# Reading an antibody interface on serine acetyltransferase, one substitution at a time

We begin at the surface the antibody covers: one face of a bacterial (Eubacteriales) serine acetyltransferase, where exposed strands meet glycine-rich loops. It offers tyrosines, small residues and, near the end of the chain, positive charge. This enzyme helps bacteria make cysteine, and the sequence shown may be one domain of it. The structures and binding outcomes in this talk are all computed by a prediction model; none is measured.

Target, serine acetyltransferase: MQSSKTWKYTDKSGGGLTIYHGHGTVVNLYKAGKNLSVYQGVTIGNKGNGSRSEITPTIGDNVSICANATVIGGIKIGNNVVIGAGSVVTKDVPDNCVAYGNPAVLKKR

Starting antibody Fv, heavy then light: VH: EVQLVESGGGLVQPKGSLKLSCATSGFTFSDYYMHWVRQAPGKDLEWVARINSKASGSATYYAASVKDRITISRDDSQSMLYLEMNSLRSEDTAMYYCVRDGEGSFSGYFEFWGQGTTLTVSS VL: EIQMTQTTSSLSASLGDRVTISCRASQDIFDFLNWYQQQPDGAVKLLIYYADDLASGVPSRFSGSGSGTDYSLTITNLEQEDIATYFCQQGGVTGYTFGGGTKLEIK

Computed backbone of the complex, before any changes:
């Protein structure tokens, strides 16, 4: 396993990103806003072929990705989003939503 | 109707071993995450272990208090959940519940509970 | 780990009453708060999941509310079968943790 933190293109976001790393967390995202929280066992990664922006997640502000969740692909996670523990998210999550389950379902905050 | 029936509890001596069973029916067992939850006399409910669905590779997870002494397992062909416990201690004395996760996986809530089976570790 | 606190360990009320049981988390749990009923014989069933969603087969006199760190279970029109211990639980952030329970007695 690589180090608990992998950053590509994050310097473009202007900072403010906070990542908690536990054992088993891998972070490969295209862009993230401020106040991203990531718990242990999380996988954030790419899916498919294409440029990094097409295959790697973009994440907004004030997002929490709870323990053992999986966020994969060239999807957009909005602002004020919570990804529940163990969830598998492969589709866009609008602002102010909670995503949970596998496959993930959405509930407005 | 979802049914979860635990068995295999009883009286054991310290450092002994026991295997609990849970017979399930009324749902497609292999699709669901399953748990064991216990409650010592006069104490809070405590999550013990989880085993993921077949599609999620039947991965196992344990509470720190029981790690290395307990093994959760499943037999999808017989719709059975198991908990093997070794090196038993007095603090393992509890009612043990077989529990089904909500909506097949990763709900974060415990949708169906068995009646429980009691394990008593003699002092 | 996330601590779940039910400060009221026991509660007495009359048949027909409305009661509210509180639960507090040590951090924001984003509405991943569940409520369970444990009968005196030990049988447990889910009442409420995700703070306010009623589980199948549960009477509508049970309801959940709250957000952030503070959550409540409300029972209206208390009936004899509501004599039980009520537990809150989280499992949507990290780990699985239960509150200490609130025992409801009917006077």
């Amino acid at each position: 396993m690589q180090s608990s933190k992998t950053w590509k293109y994050t310097d473009k976001s202007g900072g403010g990103l906070t990542i908690y790393h536990g054992h088993g967390t891998v972070v490969n995202l295209y862009k993230a806003g401020k106040n991203l929280s990531v718990y242990q066992g999380v996988t954030i990664g790419n899916k498919g072929n294409g440029s990094r922006s097409e295959i790697t997640p973009t994440i907004g502000d004030n997002v929490s990705i709870c323990a053992n969740a999986t966020v994969i692909g060239g999807i957009k996670i909005g602002n004020n989003v919570v990804i529940g523990a163990g969830s598998v998210v492969t589709k866009d999550v609008p602002d102010n939503c909670v995503a949970y389950g596998n496959p993930a379902v959405l509930k407005k905050r | 109707e979802v049914q979860l029936v635990e068995s295999g509890g009883g009286l054991v001596q310290p450092k002994g071993s026991l295997k609990l069973s849970c017979a399930t029916s009324g749902f497609t067992f292999s699709d669901y995450y399953m748990h064991w939850v216990r409650q010592a006399p006069g104490k809070d409910l405590e999550w013990v272990a989880r085993i993921n669905s077949k599609a999620s590779g039947s991965a196992t997870y344990y509470a720190a208090s029981v790690k290395d002494r307990i093994t959760i397992s499943r037999d999808d062909s017989q719709s059975m959940l198991y908990l093997e416990m070794n090196s038993l201690r007095s603090e393992d004395t509890a009612m043990y519940y077989c529990v089904r996760d909500g909506e097949g996986s990763f709900s974060g809530y415990f949708e169906f509970w068995g009646q429980g089976t009691t394990l008593t570790v003699s002092s | 780990e996330i601590q779940m606190t039910q400060t009221t360990s026991s509660l007495s009320a009359s048949l027909g009453d409305r009661v509210t049981i509180s639960c507090r988390a040590s951090q924001d749990i984003f509405d991943f708060l569940n409520w369970y009923q444990q009968q005196p014989d030990g049988a447990v069933k889910l009442l409420i999941y995700y703070a306010d969603d009623l589980a199948s087969g549960v009477p509508s006199r049970f309801s959940g509310s709250g957000s952030g760190t503070d959550y409540s279970l409300t029972i209206t029109n208390l009936e004899q079968e509501d004599i039980a211990t009520y537990f809150c639980q989280q499992g949507g952030v990290t780990g699985y943790t239960f509150g200490g329970g609130t025992k409801l007695e009917i006077k």

Residues are numbered sequentially along each chain. In the starting model, the light chain does most of the work. Phe30 and Phe32 in its first loop cover target Ser64, Cys66, Val82, Gly84, Val98 and Tyr100. Tyr50 lies over Val98 and Lys107, while Asp52 and Asp53 form salt bridges with Lys107. Val93 and Thr94 meet Tyr39 and its neighbors. From the heavy chain, Phe106 in the third loop reaches target Gly86 and Gly101.

## Light chain: phenylalanine 32 to leucine

Our first mutant changes Phe32, in the first light-chain loop, to leucine. The predicted effect is strongly negative, and the incumbent stays. Phe32 lies against target Gly84, Val98 and Tyr100; with leucine, the model finds no pose it trusts. A likely reason is the lost aromatic ring, which leucine's smaller side chain doesn't replace.

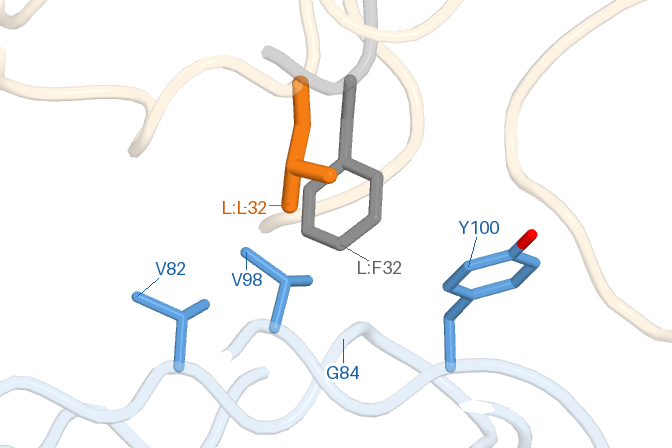
Light Phe32 to leucine, with the old side chain gray, the new one orange, and target Val82, Gly84, Val98 and Tyr100 blue. Dashes in these pictures mark polar contacts in a single prediction; the text follows the consensus of the predictions, so the two can differ.

## Heavy chain: phenylalanine 106 to histidine

Now the third heavy-chain loop, where Phe106 becomes histidine. The predicted effect is neutral, so the incumbent stays. Phenylalanine touches target Gly86 and Gly101. Histidine keeps Gly86, trades Gly101 for Ala85, and hydrogen-bonds to Ala85's backbone. Perhaps the polar gain offsets the lost apolar contact.

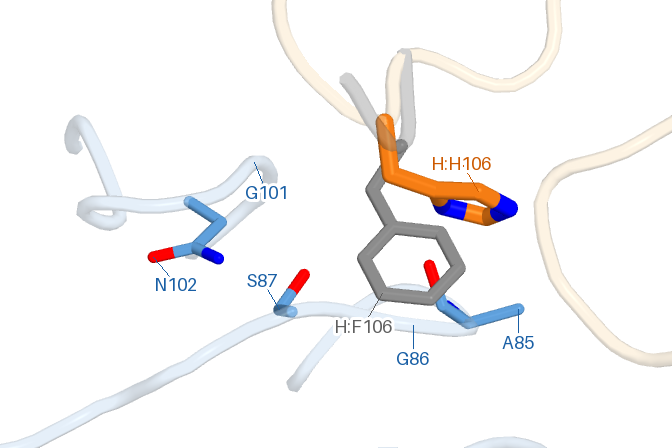
Heavy Phe106 to histidine, beside target Ala85, Gly86, Ser87, Gly101 and Asn102.

## Light chain: tyrosine 50 to isoleucine, aspartate 53 to alanine

Two substitutions arrive together in the second light-chain loop. The predicted effect is neutral, and neither is carried forward. Ile50 keeps Lys107, swaps Val98 for Tyr100, and gains a hydrogen bond from its own backbone to Lys107. Ala53 gives up its salt bridge with Lys107, but light Asp31 picks up one with target Arg109. The new charge pair may compensate for the old one.

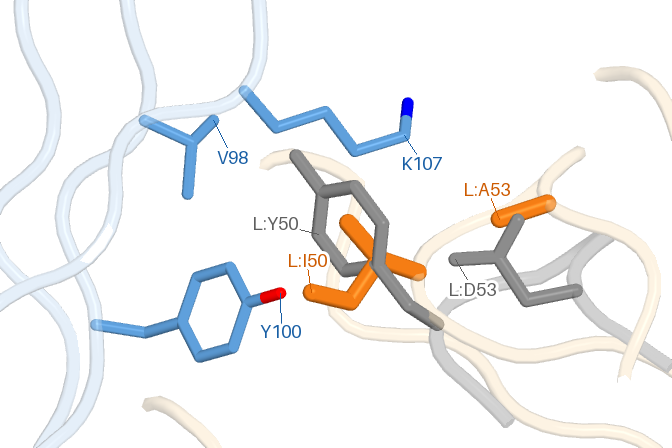
Light Tyr50 to isoleucine and Asp53 to alanine, near target Val98, Tyr100 and Lys107.

## Light chain: valine 93 to isoleucine

In the third light-chain loop, Val93 becomes isoleucine. For this mutant the predicted effect is strongly negative; the incumbent holds. Valine sits against target Tyr39 and Cys66 while its backbone pairs with that of Ala67. With isoleucine, no reliable pose emerges. The change adds only a little bulk, so the inference is that this spot has little room to spare.

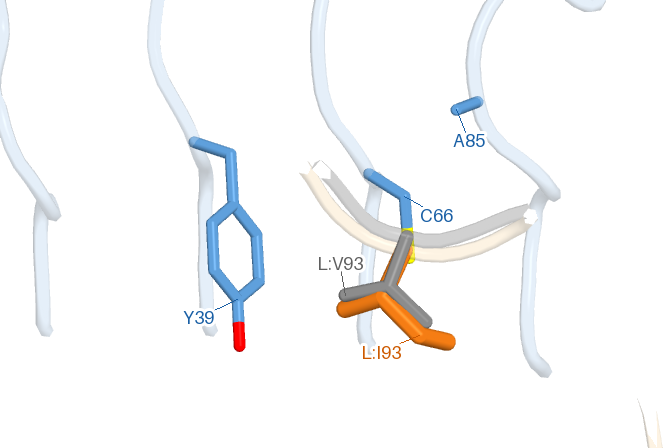
Light Val93 to isoleucine, with target Tyr39, Cys66 and Ala85.

## Heavy chain: serine 105 to tyrosine; light chain: phenylalanine 30 to leucine

This mutant pairs a change in the third heavy-chain loop with one in the first light-chain loop. Its predicted effect is strongly negative, and the incumbent remains. Ser105 makes only slight contact with target Gly101 and Asn102, whereas Phe30 covers Ser64, Cys66 and Val82. The new complex has no dependable pose, so we can't say which substitution does the harm.

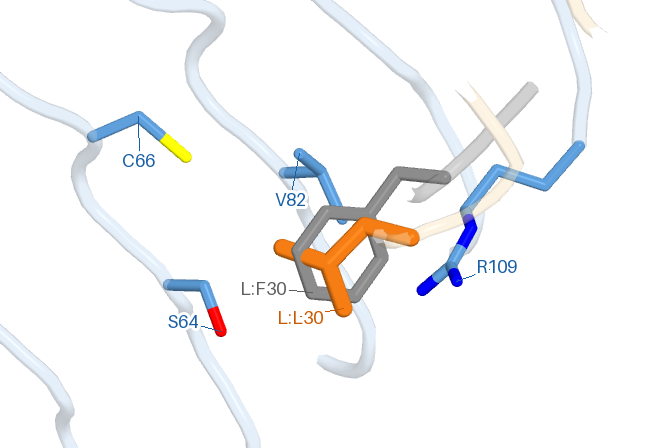
Light Phe30 to leucine, with target Ser64, Cys66, Val82 and Arg109.

## Heavy chain: serine 105 to glycine; light chain: tyrosine 50 to glutamate

Here Ser105 loses its side chain and Tyr50 gains a negative charge. Again the predicted effect is strongly negative, leaving the incumbent in place. Tyr50 had been resting on target Val98 and Lys107. An acid near a lysine sounds attractive, yet the model can't place this mutant with confidence. The contacts don't explain why, and the pair leaves the cause unassigned.

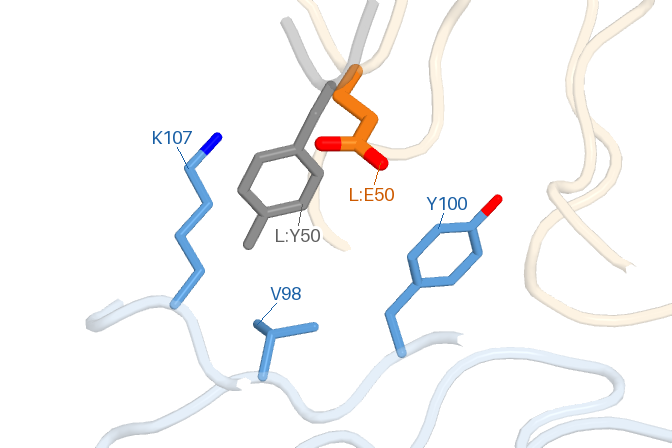
Light Tyr50 to glutamate, near target Val98, Tyr100 and Lys107.

## Light chain: phenylalanine 32 to methionine

Back to Phe32, this time replaced by methionine. The predicted effect is strongly negative, and the incumbent is unchanged. Methionine is long, flexible and apolar, but the pose over target Gly84, Val98 and Tyr100 is lost, as it was with leucine. Neither replacement is aromatic, which suggests that the ring itself matters.

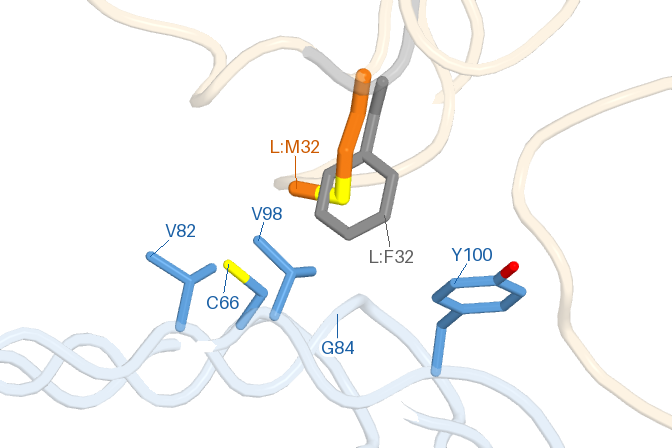
Light Phe32 to methionine, with target Cys66, Val82, Gly84, Val98 and Tyr100.

## Heavy chain: phenylalanine 106 to glutamine

At heavy position 106 we now try glutamine. The predicted effect is neutral; the incumbent stays. Glutamine still touches target Gly86 but no longer Gly101, and light Tyr50 lets go of Val98 and Lys107. Those losses would suggest a penalty, and the contacts don't explain why none appears.

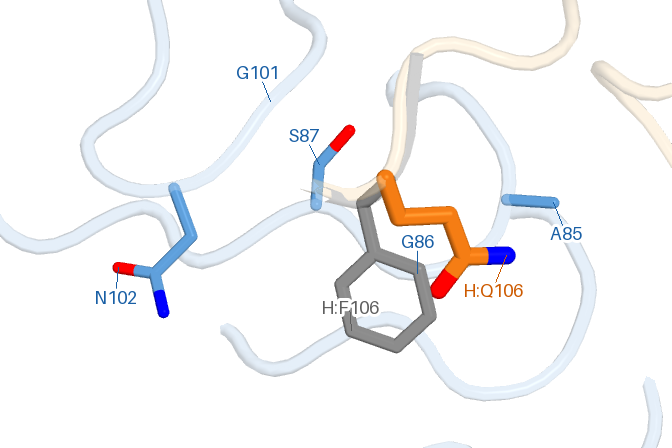
Heavy Phe106 to glutamine, with target Ala85, Gly86, Ser87, Gly101 and Asn102.

## Heavy chain: glycine 104 to lysine, phenylalanine 106 to isoleucine

Two neighbors in the third heavy-chain loop change at once. The predicted effect is neutral, and neither substitution is kept. Lys104 finds no steady partner, as Gly104 had none. Ile106 holds target Gly86 but not Gly101. Light Tyr50 again leaves Val98 and Lys107, while heavy Ser105 settles on Asn102. That new contact may offset part of the loss.

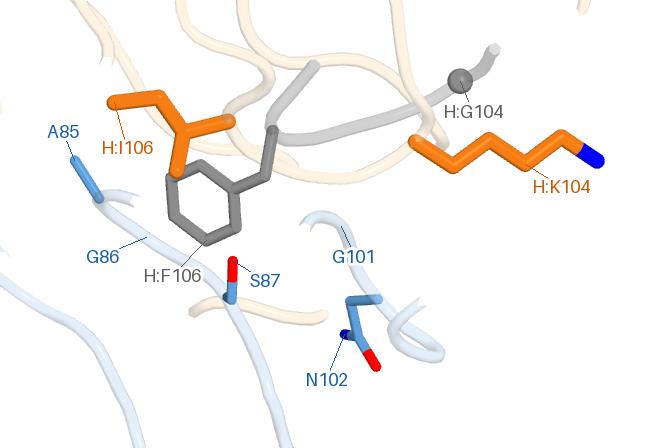
Heavy Phe106 to isoleucine and Gly104 to lysine, beside target Ala85, Gly86, Ser87, Gly101 and Asn102.

## Light chain: phenylalanine 30 to tyrosine, tyrosine 50 to phenylalanine

This mutant adds a hydroxyl at position 30 and removes one at position 50. The predicted effect is neutral, so the incumbent carries on. Tyr30 keeps target Ser64, Cys66 and Val82 and adds a hydrogen bond to Ser64. Phe50 moves from Val98 and Lys107 to Tyr100. Both positions stay aromatic, which may be why the pose survives.

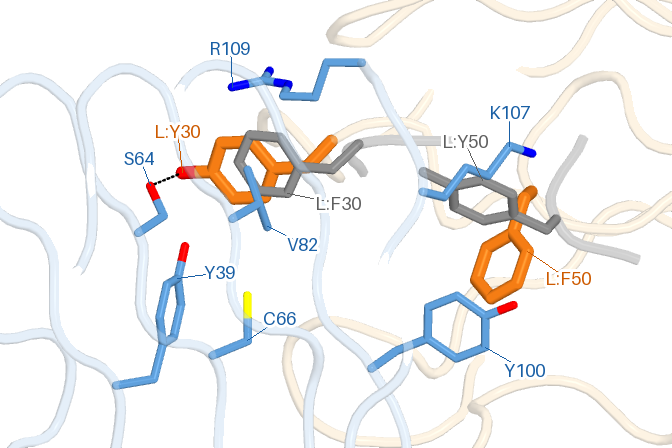
Light Phe30 to tyrosine and Tyr50 to phenylalanine, with target Tyr39, Ser64, Cys66, Val82, Tyr100, Lys107 and Arg109.

## Heavy chain: phenylalanine 106 to proline; light chain: tyrosine 50 to histidine

Next, a proline in the third heavy-chain loop joins a histidine in the second light-chain loop. The predicted effect is positive, and this mutant becomes the incumbent with both substitutions. Pro106 keeps target Gly86 and Gly101 despite being smaller. His50 rests on Tyr100, and its backbone hydrogen-bonds to Lys107. The neutral Ile50 mutant made that same bond, so it can't account for the gain alone. Credit stays with the pair.

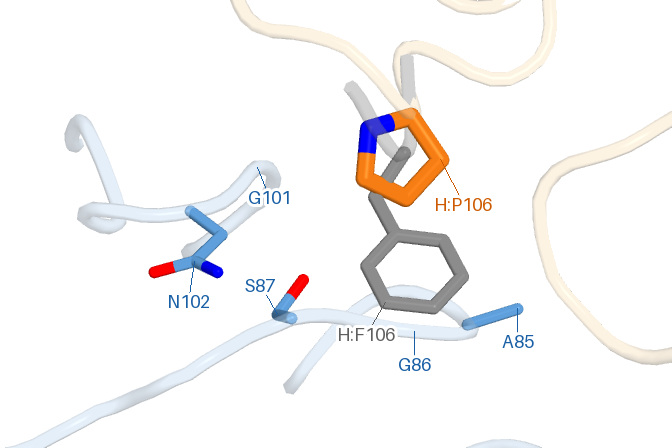
Heavy Phe106 to proline, with target Ala85, Gly86, Ser87, Gly101 and Asn102.

## Heavy chain: serine 105 to glutamine, proline 106 to phenylalanine

From the new incumbent, Phe106 returns alongside Gln105. The predicted effect is negative, and Pro106 stays. Gln105 makes no more of target Gly101 and Asn102 than serine did, while Phe106 keeps Gly86 and loses Gly101. That lost contact may contribute, though the two substitutions aren't separated.

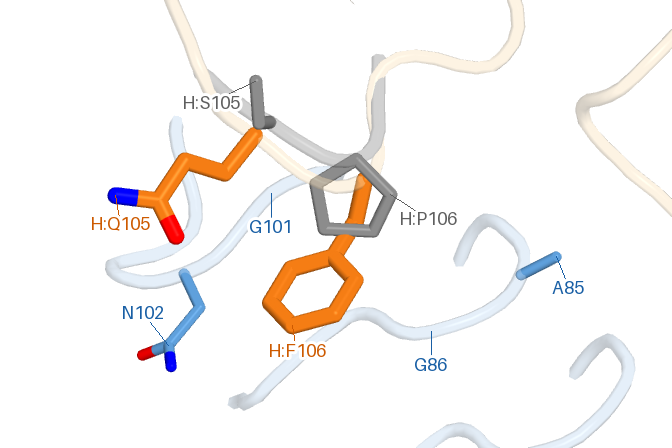
Heavy Pro106 to phenylalanine and Ser105 to glutamine, with target Ala85, Gly86, Gly101 and Asn102.

## Light chain: phenylalanine 30 to glutamine, glycine 92 to glutamine

Two glutamines enter the first and third light-chain loops. The predicted effect is strongly negative; the incumbent stands. Phe30 covers target Ser64, Cys66 and Val82, and Gly92 pairs backbone to backbone with Ala85. Neither contact can be traced in the mutant, whose pose is unreliable. A polar side chain suits the apolar part of Phe30's site poorly, but Gln92 could be equally at fault.

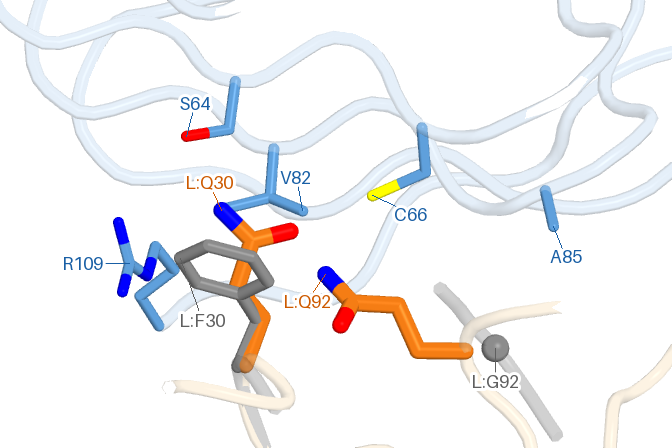
Light Phe30 and Gly92 to glutamine, laid onto the earlier design's pose, with target Ser64, Cys66, Val82, Ala85 and Arg109.

## Light chain: aspartate 31 to phenylalanine

Asp31, in the first light-chain loop, touches nothing steadily in the incumbent. Changing it to phenylalanine has a positive predicted effect, and Phe31 is carried forward. The ring lies against target Arg109, and light Asp52 gains a salt bridge with the same arginine. His50 drops its backbone bond to Lys107. The substitution stands alone here, so the gain is its own, plausibly from the added contact with Arg109.

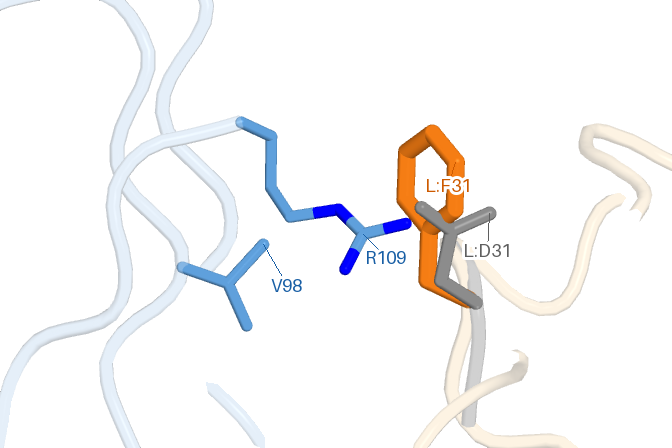
Light Asp31 to phenylalanine, with target Val98 and Arg109.

## Light chain: threonine 94 to histidine

In the third light-chain loop, Thr94 becomes histidine. The predicted effect is neutral, and threonine remains. The hydrogen bond to target Gln40 disappears, and histidine leans on Tyr39 instead. An aromatic contact may be standing in for a polar one.

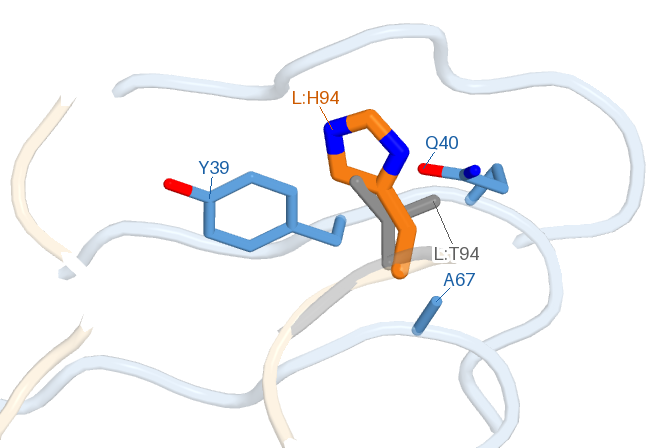
Light Thr94 to histidine, with target Tyr39, Gln40 and Ala67.

## Heavy chain: serine 56 to arginine; light chain: phenylalanine 30 to leucine

Arg56 in the second heavy-chain loop is paired with Leu30 in the light chain. The predicted effect is negative, so the incumbent is kept. Arg56 gains plenty: contact with target Asn102 and hydrogen bonds to both its side chain and backbone. Leu30, however, loses Cys66, and light Phe32 shifts from Tyr100 to Val82. More contacts don't guarantee a better prediction, and this pair doesn't isolate the cause.

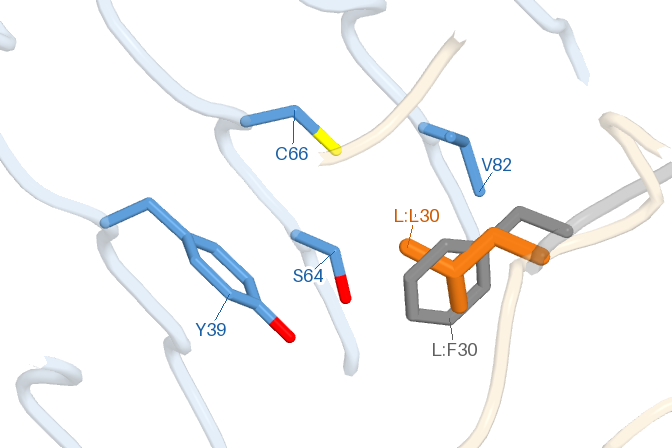
Light Phe30 to leucine, with target Tyr39, Ser64, Cys66 and Val82.

## Heavy chain: glycine 104 to serine; light chain: phenylalanine 31 to tyrosine

This mutant gives heavy position 104 a small side chain and light Phe31 a hydroxyl. The predicted effect is positive, and both substitutions join the incumbent. Ser104 now rests on target Tyr100 and Val105, where glycine made only glancing contact. Tyr31 keeps its place against Arg109. The firmer contact at 104 may help, but the pair shares the credit.

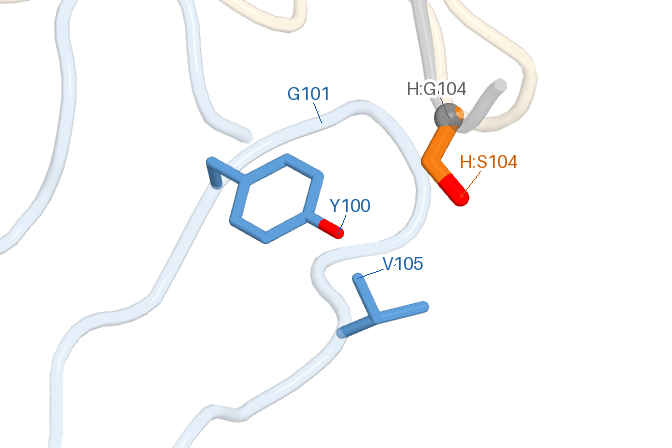
Heavy Gly104 to serine, with target Tyr100, Gly101 and Val105.

## Light chain: phenylalanine 30 to isoleucine

Finally, Phe30 becomes isoleucine, with nothing else changed. The predicted effect is strongly negative, and phenylalanine stays. Isoleucine keeps target Val82 but loses Ser64 and Cys66, while light Phe32 leans over onto Val82. The likely reason is that isoleucine lacks the flat ring needed to span the site.

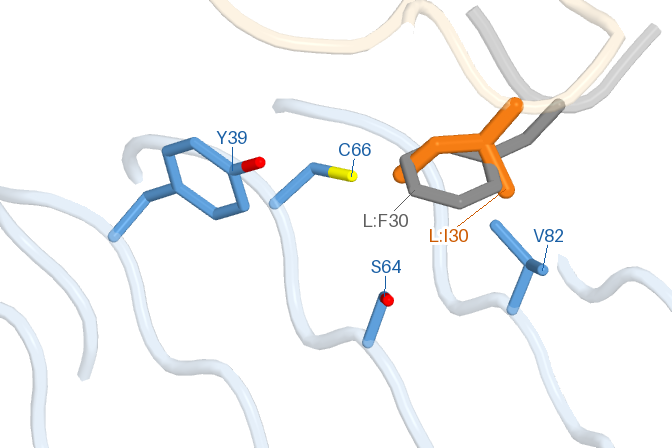
Light Phe30 to isoleucine, with target Tyr39, Ser64, Cys66 and Val82.

## The final design

The overall best is therefore the incumbent carrying heavy Ser104 and Pro106 with light Tyr31 and His50. Against the starting antibody, the predicted effect is strongly positive.

Final antibody Fv, heavy then light: VH: EVQLVESGGGLVQPKGSLKLSCATSGFTFSDYYMHWVRQAPGKDLEWVARINSKASGSATYYAASVKDRITISRDDSQSMLYLEMNSLRSEDTAMYYCVRDGESSPSGYFEFWGQGTTLTVSS VL: EIQMTQTTSSLSASLGDRVTISCRASQDIFYFLNWYQQQPDGAVKLLIYHADDLASGVPSRFSGSGSGTDYSLTITNLEQEDIATYFCQQGGVTGYTFGGGTKLEIK

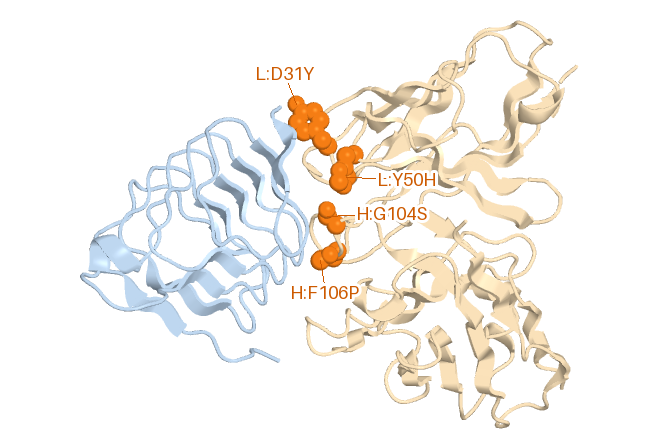
The whole final complex, target pale blue and binder pale orange, with side chains that differ from the start as orange spheres.

## What this target wants from a binder

The predictions favor an aromatic anchor in the first light-chain loop. Phe32 should stay: leucine and methionine each fail alone. At position 30, phenylalanine is the safe choice. Isoleucine fails alone, leucine and glutamine appear only in losing pairs, and tyrosine is tolerated in a neutral pair. Val93 should also stay, since even isoleucine is too much.

Near target Lys107 and Arg109, an aromatic residue at light position 31 is favored over aspartate, with Asp52 bridging both positive charges. Asp53 also pairs with Lys107, though its loss is tolerated alongside Ile50. Position 50 is flexible: histidine belongs to a winning pair, while glutamate belongs to a losing one.

The heavy-chain loop favors compact residues against the target's glycines and Tyr100, with Ser104 and Pro106 as the best found, each supported only as part of a pair. Position 106 also accepts histidine or glutamine without gain. Substitutions at Ser105 have appeared only in losing pairs, so caution there is sensible but unproven. Above all, the predictions favor protecting the light-chain anchors before adding contacts at the edge.